Methionine dominates this binding site on a DUF1652 domain-containing protein from the Pseudomonas syringae group. Its flexible, oily side chain recurs along a helix that lies beside a strand. The binder is a 65-residue miniprotein. All structures and binding effects described here are inferred by computation, not observed in experiments.

Target sequence: MYSKSDIQRVLETAFLPSRCECVVAENESFSVKLLNPDSGDIQLYVTGMPLAELSTSRSIARLVLSLKEQRDLMGQMSLSMRRMA

Starting binder: MKKEIEDYEEELKKLNKEIDKSSKLSKWLKKKLRTFLKQIINKLSKKEPSENIKEIIKIIKKFIN

The two are predicted to dock like this:
């Protein structure tokens, strides 16, 4: 079984150099916020992930992949919007 | 061409609906993408065309599909 701190360590390592802030709410939902370490800007913010679904290394790997894909999309969109300016 | 701008506006409105329905996108990211699309539509209404609109649509469609 993975604790909040175990999951947090995995995410922190997987997303370096981004800063990872993780919270477990009372309804056992998991939230993660990825921050640019220099500017503090939010790169990605995901809430409402059921902690019970993060019970295996496979499910955690799927989460990491999904978060990387969403962060990459946000980064691509931000760059494209700046080029439009 | 005015028709080209109208085609992009319709495609962007359809993309908004696809974003809302997606299970791959977090609530926060849906909000961010909707904000970006509003900005794009506003630029189109001011007739400020950009080659980037096709790229933006492609990026979002690739992720959702």
């Amino acid at each position: 079984m993975y604790s909040k701190s175990d999951i947090q360590r995995v995410l922190e390592t997987a997303f370096l150099p981004s800063r990872c802030e993780c919270v477990v709410a009372e309804n056992e939902s998991f939230s993660v916020k990825l921050l640019n370490p220099d500017s503090g800007d939010i790169q990605l913010y995901v809430t409402g992930m059921p902690l019970a679904e993060l019970s295996t290394s496979r499910s955690i790997a799927r989460l990491v992949l999904s978060l990387k894909e969403q962060r990459d999309l946000m980064g691509q969109m931000s760059l494209s919007m700046r080029r439009m300016a | 061409m005015k028709k080209e701008i109208e085609d992009y506006e319709e495609e962007l409105k359809k993309l908004n609906k696809e974003i809302d329905k997606s299970s791959k996108l977090s609530k926060w990211l849906k909000k961010k993408l909707r904000t970006f699309l509003k900005q794009i539509i506003n630029k189109l209404s001011k007739k400020e065309p950009s080659e980037n609109i096709k790229e933006i649509i492609k990026i979002i469609k690739k992720f959702i599909n």

The binder's second and third helices face target Met74, Met77, Met81 and Met84, while its Ser26 and Trp28 reach the strand around target Tyr45. Each step modifies the current lead, initially the starting binder. Substituted residues belong to the binder, and their contact partners to the target.

## Step 1: positions 36, 40 and 52

Phe36Thr and Ile40Met alter helix 2, and Asn52Asp alters helix 3. Phe36 lies against Met74, Met77 and Met81, Ile40 against Met81 and Met84, and Asn52 against Met84.

The variant is a better predicted binder and becomes the current lead. Thr36 retains Met77 and Met81, Met40 retains Met81, and Asp52 stays on Met84. Binder Ser26 trades its hydrogen bonds with target Gln70 for one to the Tyr45 backbone, and binder Lys47 bonds to the Met84 backbone. Less bulk at 36 may let the binder reseat, though no substitution is tested alone.

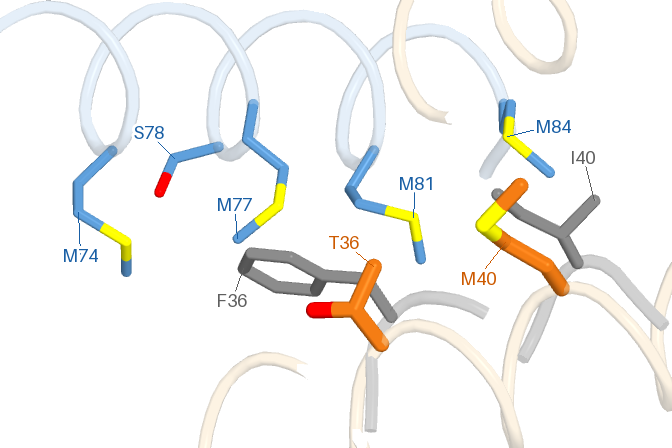
Phe36Thr and Ile40Met near target Met74, Met77, Met81 and Met84, with old side chains gray, new ones orange and target residues blue. Dashes in these pictures mark polar contacts in a single prediction; the text follows the consensus of the predictions, so the two can differ.

## Step 2: positions 28, 39 and 59

Trp28Val, Gln39Tyr and Ile59Val come next. Trp28 spans Ile42, Leu44, Tyr45 and Met74; Gln39 touches Met81; Ile59 meets Leu73, Gln76 and Met77.

This is a much poorer predicted binder, with no reliable placement on the target. Valine is probably too small to bridge strand and helix as tryptophan does.

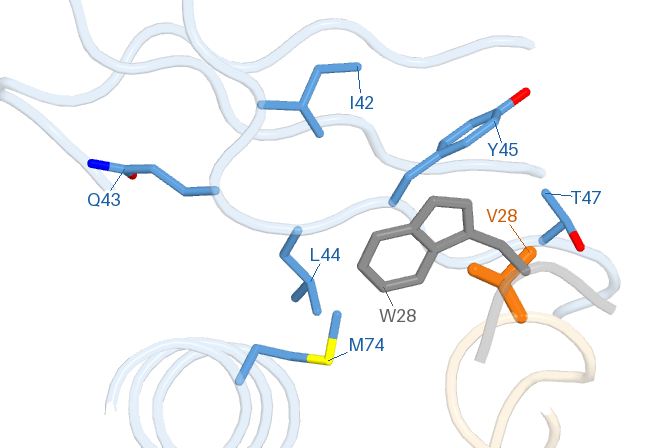
Trp28Val beside target Ile42, Leu44, Tyr45 and Met74.

## Step 3: positions 52, 55 and 56

Asp52Asn, Glu55Tyr and Ile56Leu all fall in helix 3. Asp52 rests on Met84, Glu55 only grazes Gln76 and Ser80, and Ile56 contacts Met77, Ser80 and Met81.

A poorer predicted binder results. Asn52 hydrogen-bonds to the Arg83 backbone and Tyr55 to Gln76, while Leu56 keeps the same partners. Removing the acids near positively charged target Arg83 may outweigh the new bonds.

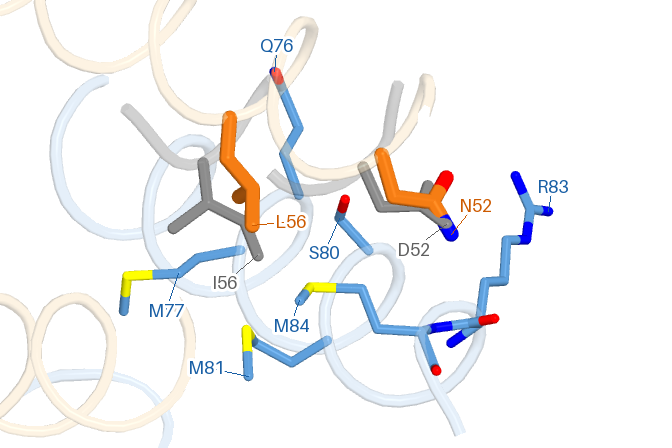
Ile56Leu and Asp52Asn near target Met77, Ser80, Arg83 and Met84.

## Step 4: positions 29, 39 and 63

This step combines Leu29Val, Gln39Glu and Phe63Ala. Leu29 brushes the strand, Gln70 and Met74; Gln39 touches Met81; Phe63 covers Gln70, Leu73 and Met74.

The combination is a poorer predicted binder. Val29 settles against Gln70 and Met74, and Glu39 keeps Met81, but Ala63 reaches only Leu73. The hydrophobic cover lost at 63 is a plausible cost.

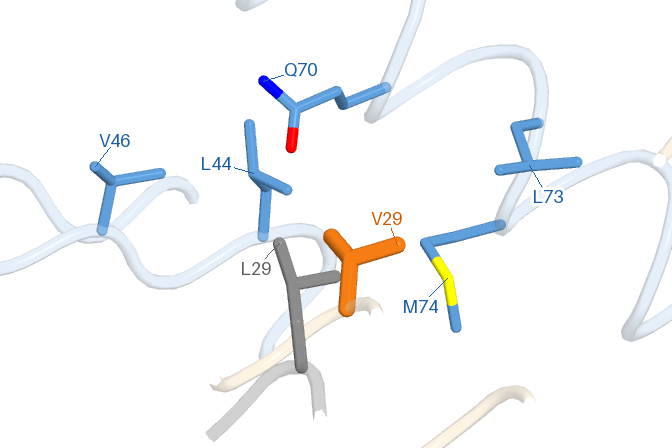
Leu29Val among target Leu44, Val46, Gln70 and Met74.

## Step 5: positions 33, 52 and 53

Leu33Lys changes a residue that contacts Met77, while Asp52Leu and Ile53Glu change neighbors that contact Met84.

The outcome is a much poorer predicted binder whose position is uncertain. Charges at 33 and 53 would face methionines, which offer nothing to repay the cost of shedding water.

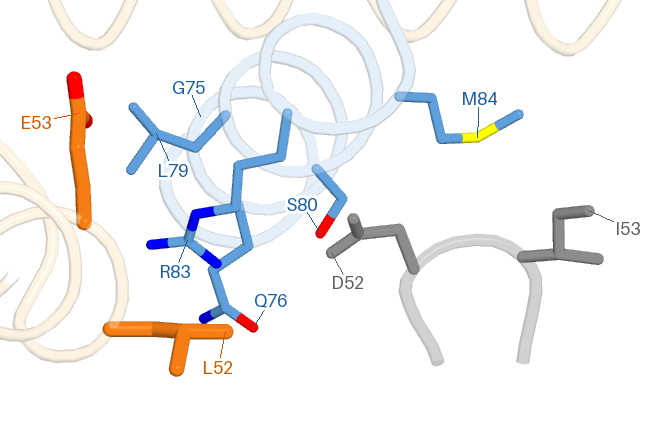
Ile53Glu and Asp52Leu, laid onto the lead's pose, near target Ser80, Arg83 and Met84.

## Step 6: positions 29, 43 and 56

Leu29Val and Ile56Leu return, joined by Lys43Tyr. Leu29 skims the strand, Gln70 and Met74; Lys43 lies on Met84; Ile56 meets Met77, Ser80 and Met81.

Together they give a much poorer predicted binder. No dependable complex emerges, so contacts cannot identify the cause.

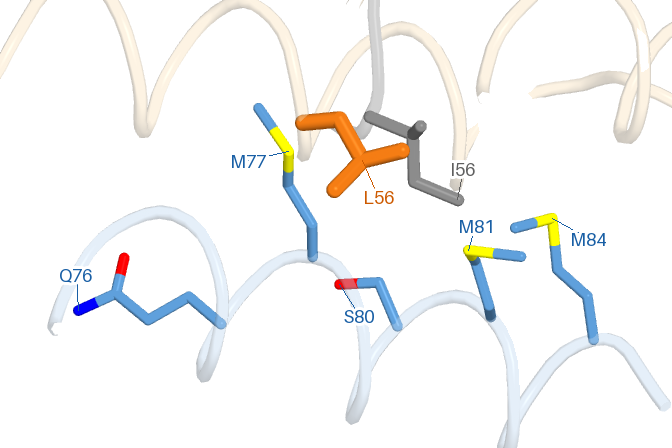
Ile56Leu beside target Met77, Ser80 and Met81.

## Step 7: positions 29, 56 and 63

Leu29Phe, Ile56Met and Phe63Ile exchange hydrophobic shapes. Leu29 makes only glancing contacts, Ile56 sits on Met77, Ser80 and Met81, and Phe63 on Gln70, Leu73 and Met74.

This too is a much poorer predicted binder. Phe29 contacts Leu44 and Met74, Met56 keeps its partners, and Ile63 holds only Leu73. Shape appears to matter as well as oiliness, although these shifts hardly explain so large a decline.

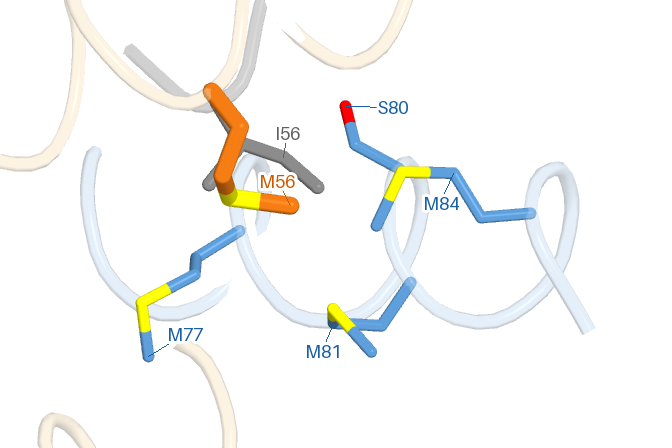
Ile56Met beside target Met77, Ser80, Met81 and Met84.

## Step 8: positions 33, 43 and 59

The substitutions are Leu33Pro, Lys43Ile and Ile59Val. Leu33 touches Met77, Lys43 touches Met84, and Ile59 lies across Leu73, Gln76 and Met77.

The variant is a much poorer predicted binder and cannot be placed with confidence. Proline lacks the backbone hydrogen needed within a helix and may distort helix 2.

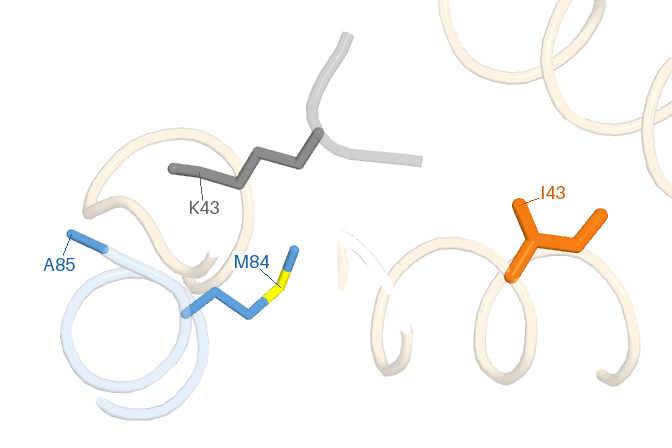
Lys43Ile, laid onto the lead's pose, beside target Met84 and Ala85.

## Step 9: positions 43, 60 and 63

Lys43Arg accompanies Ile60Phe and Phe63Leu. Lys43 rests on Met84, Ile60 scarcely reaches Met77, and Phe63 covers Gln70, Leu73 and Met74.

The result is a better predicted binder, and all three substitutions carry forward. Arg43 hydrogen-bonds to the Met84 backbone as binder Lys47 lets go. Phe60 makes firmer contact with Met77, and Leu63 keeps Gln70 and Leu73. Arginine's hydrogen-bond donors and the redistributed bulk may both help.

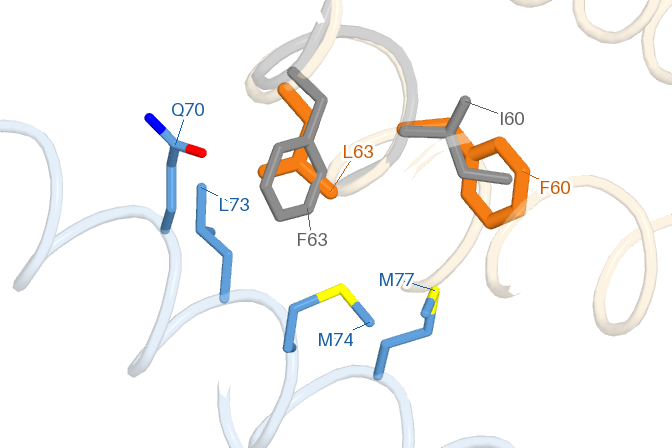
Phe63Leu and Ile60Phe against target Gln70, Leu73, Met74 and Met77.

## Step 10: positions 16, 29 and 52

Asn16Asp, in helix 1, joins Leu29Val and Asp52Glu. Asn16 has no lasting target contact, Leu29 now touches Met74, and Asp52 touches Met84.

This better predicted binder becomes the current lead. Asp16 stays clear of the target and Val29 only grazes it. Glu52 lies along Ser80, Arg83 and Met84 and forms a salt bridge with Arg83. Glutamate's extra reach is a likely contributor, though it is not isolated.

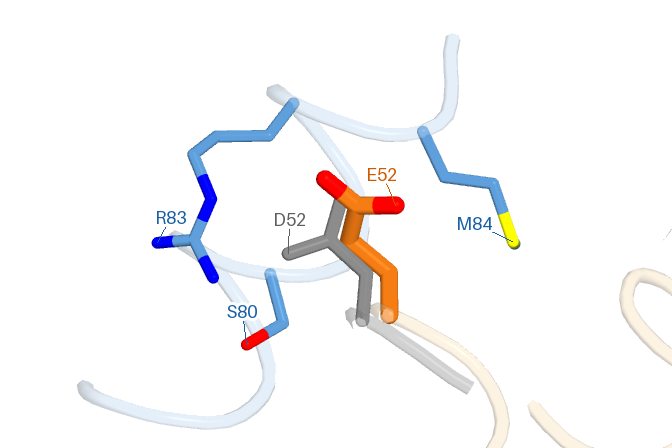
Asp52Glu beside target Ser80, Arg83 and Met84.

## Step 11: positions 28, 52 and 62

Trp28Tyr, Glu52Met and Lys62Arg follow. Trp28 spans Ile42 through Tyr45 and Met74, Glu52 pairs with Arg83, and Lys62 leans on Leu73.

They yield a much poorer predicted binder. Tyr28 loses Gln43 and Met74, and Met52 keeps its neighbors but cannot form a salt bridge. A new bridge from Arg62 to Glu69 apparently fails to compensate.

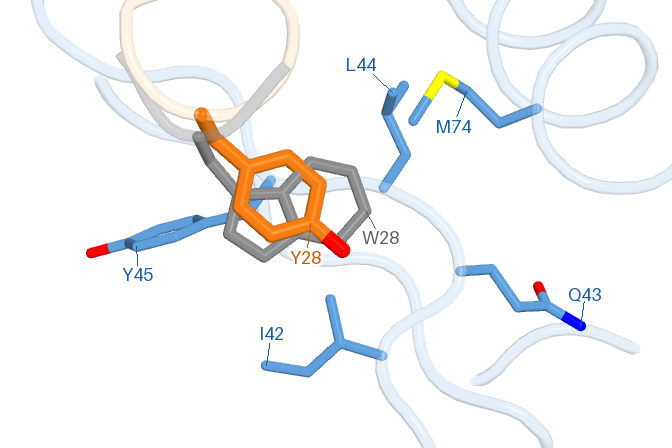
Trp28Tyr beside target Ile42, Gln43, Leu44, Tyr45 and Met74.

## Step 12: positions 40, 52 and 55

Here Met40Gly joins Glu52Thr and Glu55Arg. Met40 now just brushes Met84. Both glutamates form salt bridges with Arg83, and Glu55 also hydrogen-bonds to Ser80.

The design is a much poorer predicted binder. Gly40 has no stable contact, Thr52 keeps only Met84, and Arg55 hardly meets Ser80. A positive charge replacing the acids probably repels target Arg83, and glycine may loosen helix 2.

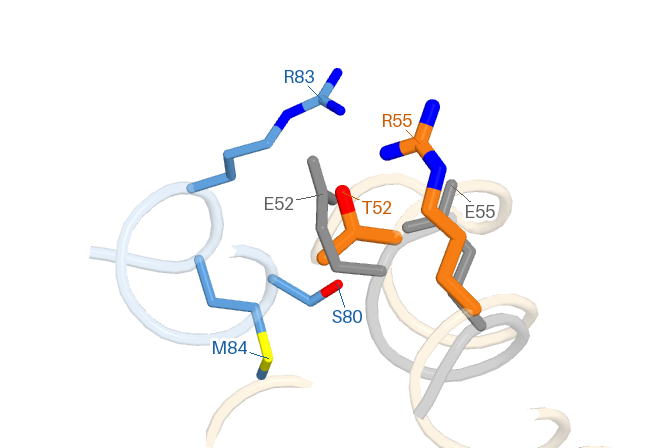
Glu52Thr and Glu55Arg near target Ser80, Arg83 and Met84.

## Step 13: positions 26, 56 and 59

Ser26Thr, Ile56Ser and Ile59Met are made together. Ser26 bonds to the Tyr45 backbone and touches Val46; Ile56 meets Ser80 and Met81; Ile59 meets Leu73, Gln76 and Met77.

What emerges is a much poorer predicted binder without a trustworthy pose. Small, polar serine at 56 may leave a gap against the target helix.

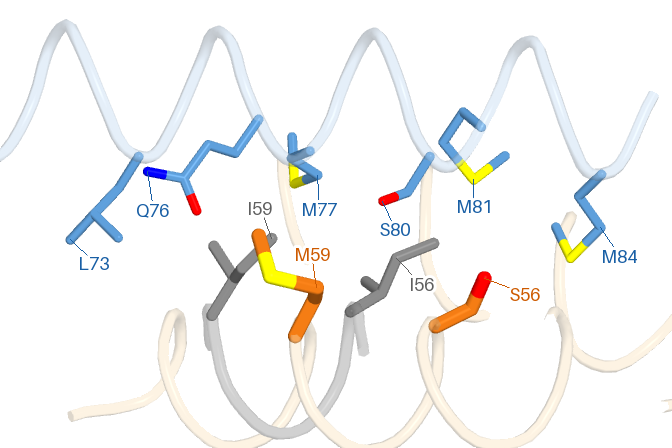
Ile59Met and Ile56Ser, laid onto the lead's pose, along target Leu73, Met77, Ser80 and Met81.

## Step 14: positions 28, 40 and 43

Trp28Phe, Met40Ile and Arg43Leu all lie in helix 2. Trp28 links the strand to Met74, Met40 grazes Met84, and Arg43 bonds to the Met84 backbone.

Again the variant is a much poorer predicted binder. Phe28 keeps tryptophan's partners, Ile40 gains Met81, and Leu43 touches Met84 without the hydrogen bond. That loss and the smaller ring at 28 may both count.

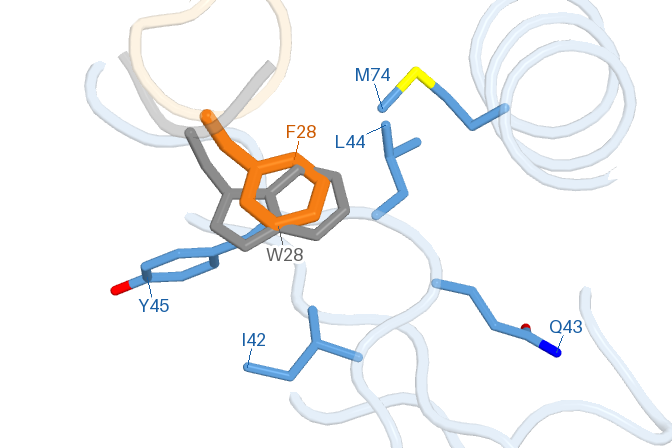
Trp28Phe beside target Ile42, Gln43, Leu44, Tyr45 and Met74.

## Step 15: positions 32, 33 and 60

This step makes Lys32Met, Leu33Met and Phe60Leu. Lys32 contacts Met74, while Leu33 and Phe60 contact Met77.

The variant is a comparable predicted binder, and the current lead stays. Met32 and Leu60 keep their partners, while Met33 only skims Met77. These positions seem tolerant of hydrophobic exchanges. Binder Glu52 also loses its salt bridge, suggesting that this bond is not indispensable.

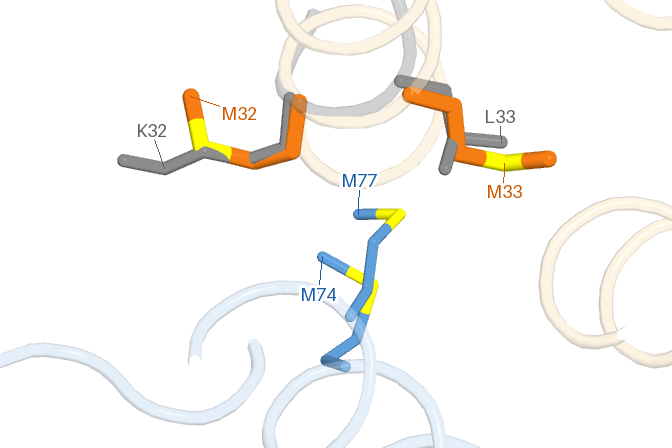
Lys32Met and Leu33Met beside target Met74 and Met77.

## Step 16: positions 26, 28 and 53

Ser26Val is combined with Trp28Phe and Ile53Leu. Ser26 bonds to the Tyr45 backbone, Trp28 joins the strand to Met74, and Ile53 touches Met84.

A much poorer predicted binder results, its placement unresolved. Valine lacks serine's hydroxyl and phenylalanine is smaller than tryptophan, so the hold on the strand probably suffers.

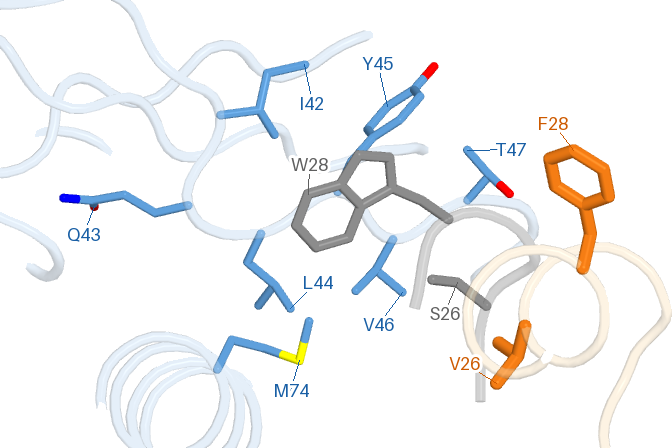
Trp28Phe and Ser26Val, laid onto the lead's pose, near target Ile42 through Thr47 and Met74.

## Step 17: positions 32, 59 and 63

Lys32Glu accompanies Ile59Val and Leu63Ile. Lys32 contacts Met74, Ile59 contacts Leu73, Gln76 and Met77, and Leu63 contacts Gln70 and Leu73.

This is a poorer predicted binder. Glu32 and Val59 keep their partners, Ile63 trades Gln70 for Met74, and binder Glu52 loses Ser80 and its salt bridge. Helix 3 may sit less snugly, but the contacts give no clear cause.

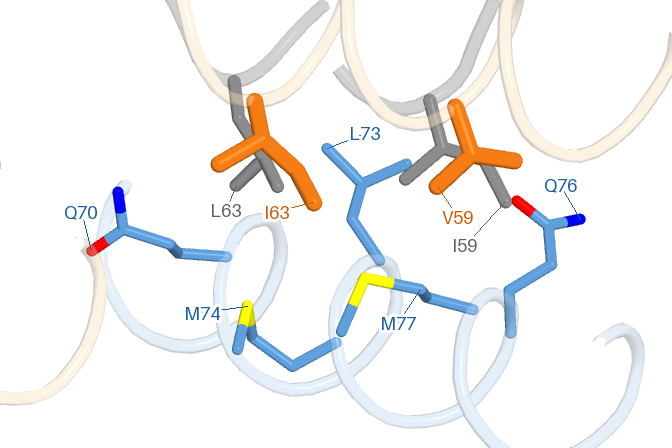
Ile59Val and Leu63Ile along target Gln70, Leu73, Met74, Gln76 and Met77.

## The resulting design

The best design is the lead from step 10, a much better predicted binder than the start, with a confidently modelled interface. It carries Asn16Asp, Leu29Val, Phe36Thr, Ile40Met, Lys43Arg, Asn52Glu, Ile60Phe and Phe63Leu.

Final binder: MKKEIEDYEEELKKLDKEIDKSSKLSKWVKKKLRTTLKQMINRLSKKEPSEEIKEIIKIFKKLIN

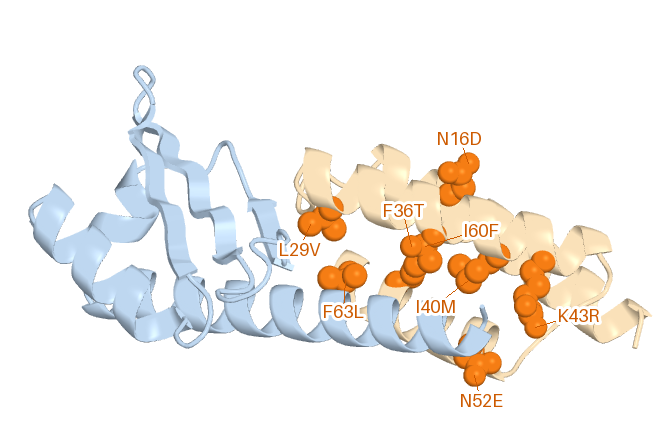
The final complex, with the target pale blue, the binder pale orange and side chains that differ from the start as orange spheres.

## What the target wants

Because substitutions come in groups, preferences at single positions remain inferences. At the target strand, the predictions favor binder Ser26 bonding to the Tyr45 backbone and a large Trp28 bridging to Met74.

Along the target's methionine-rich helix, they favor hydrophobic side chains at binder positions 33 and 60, a compact threonine at 36, isoleucine at 53, 56 and 59, and leucine at 63. At the helix end, they favor binder Arg43 bonding to the Met84 backbone, with glutamates at 52 and 55 facing target Arg83.

The changes to avoid, by these predictions, are smaller residues at 28, replacements for Ser26, Ile56 or Ile59, hydrophobic residues at 43, alanine or isoleucine at 63, charges at 33 or 53, a positive charge at 55, and proline or glycine within helix 2.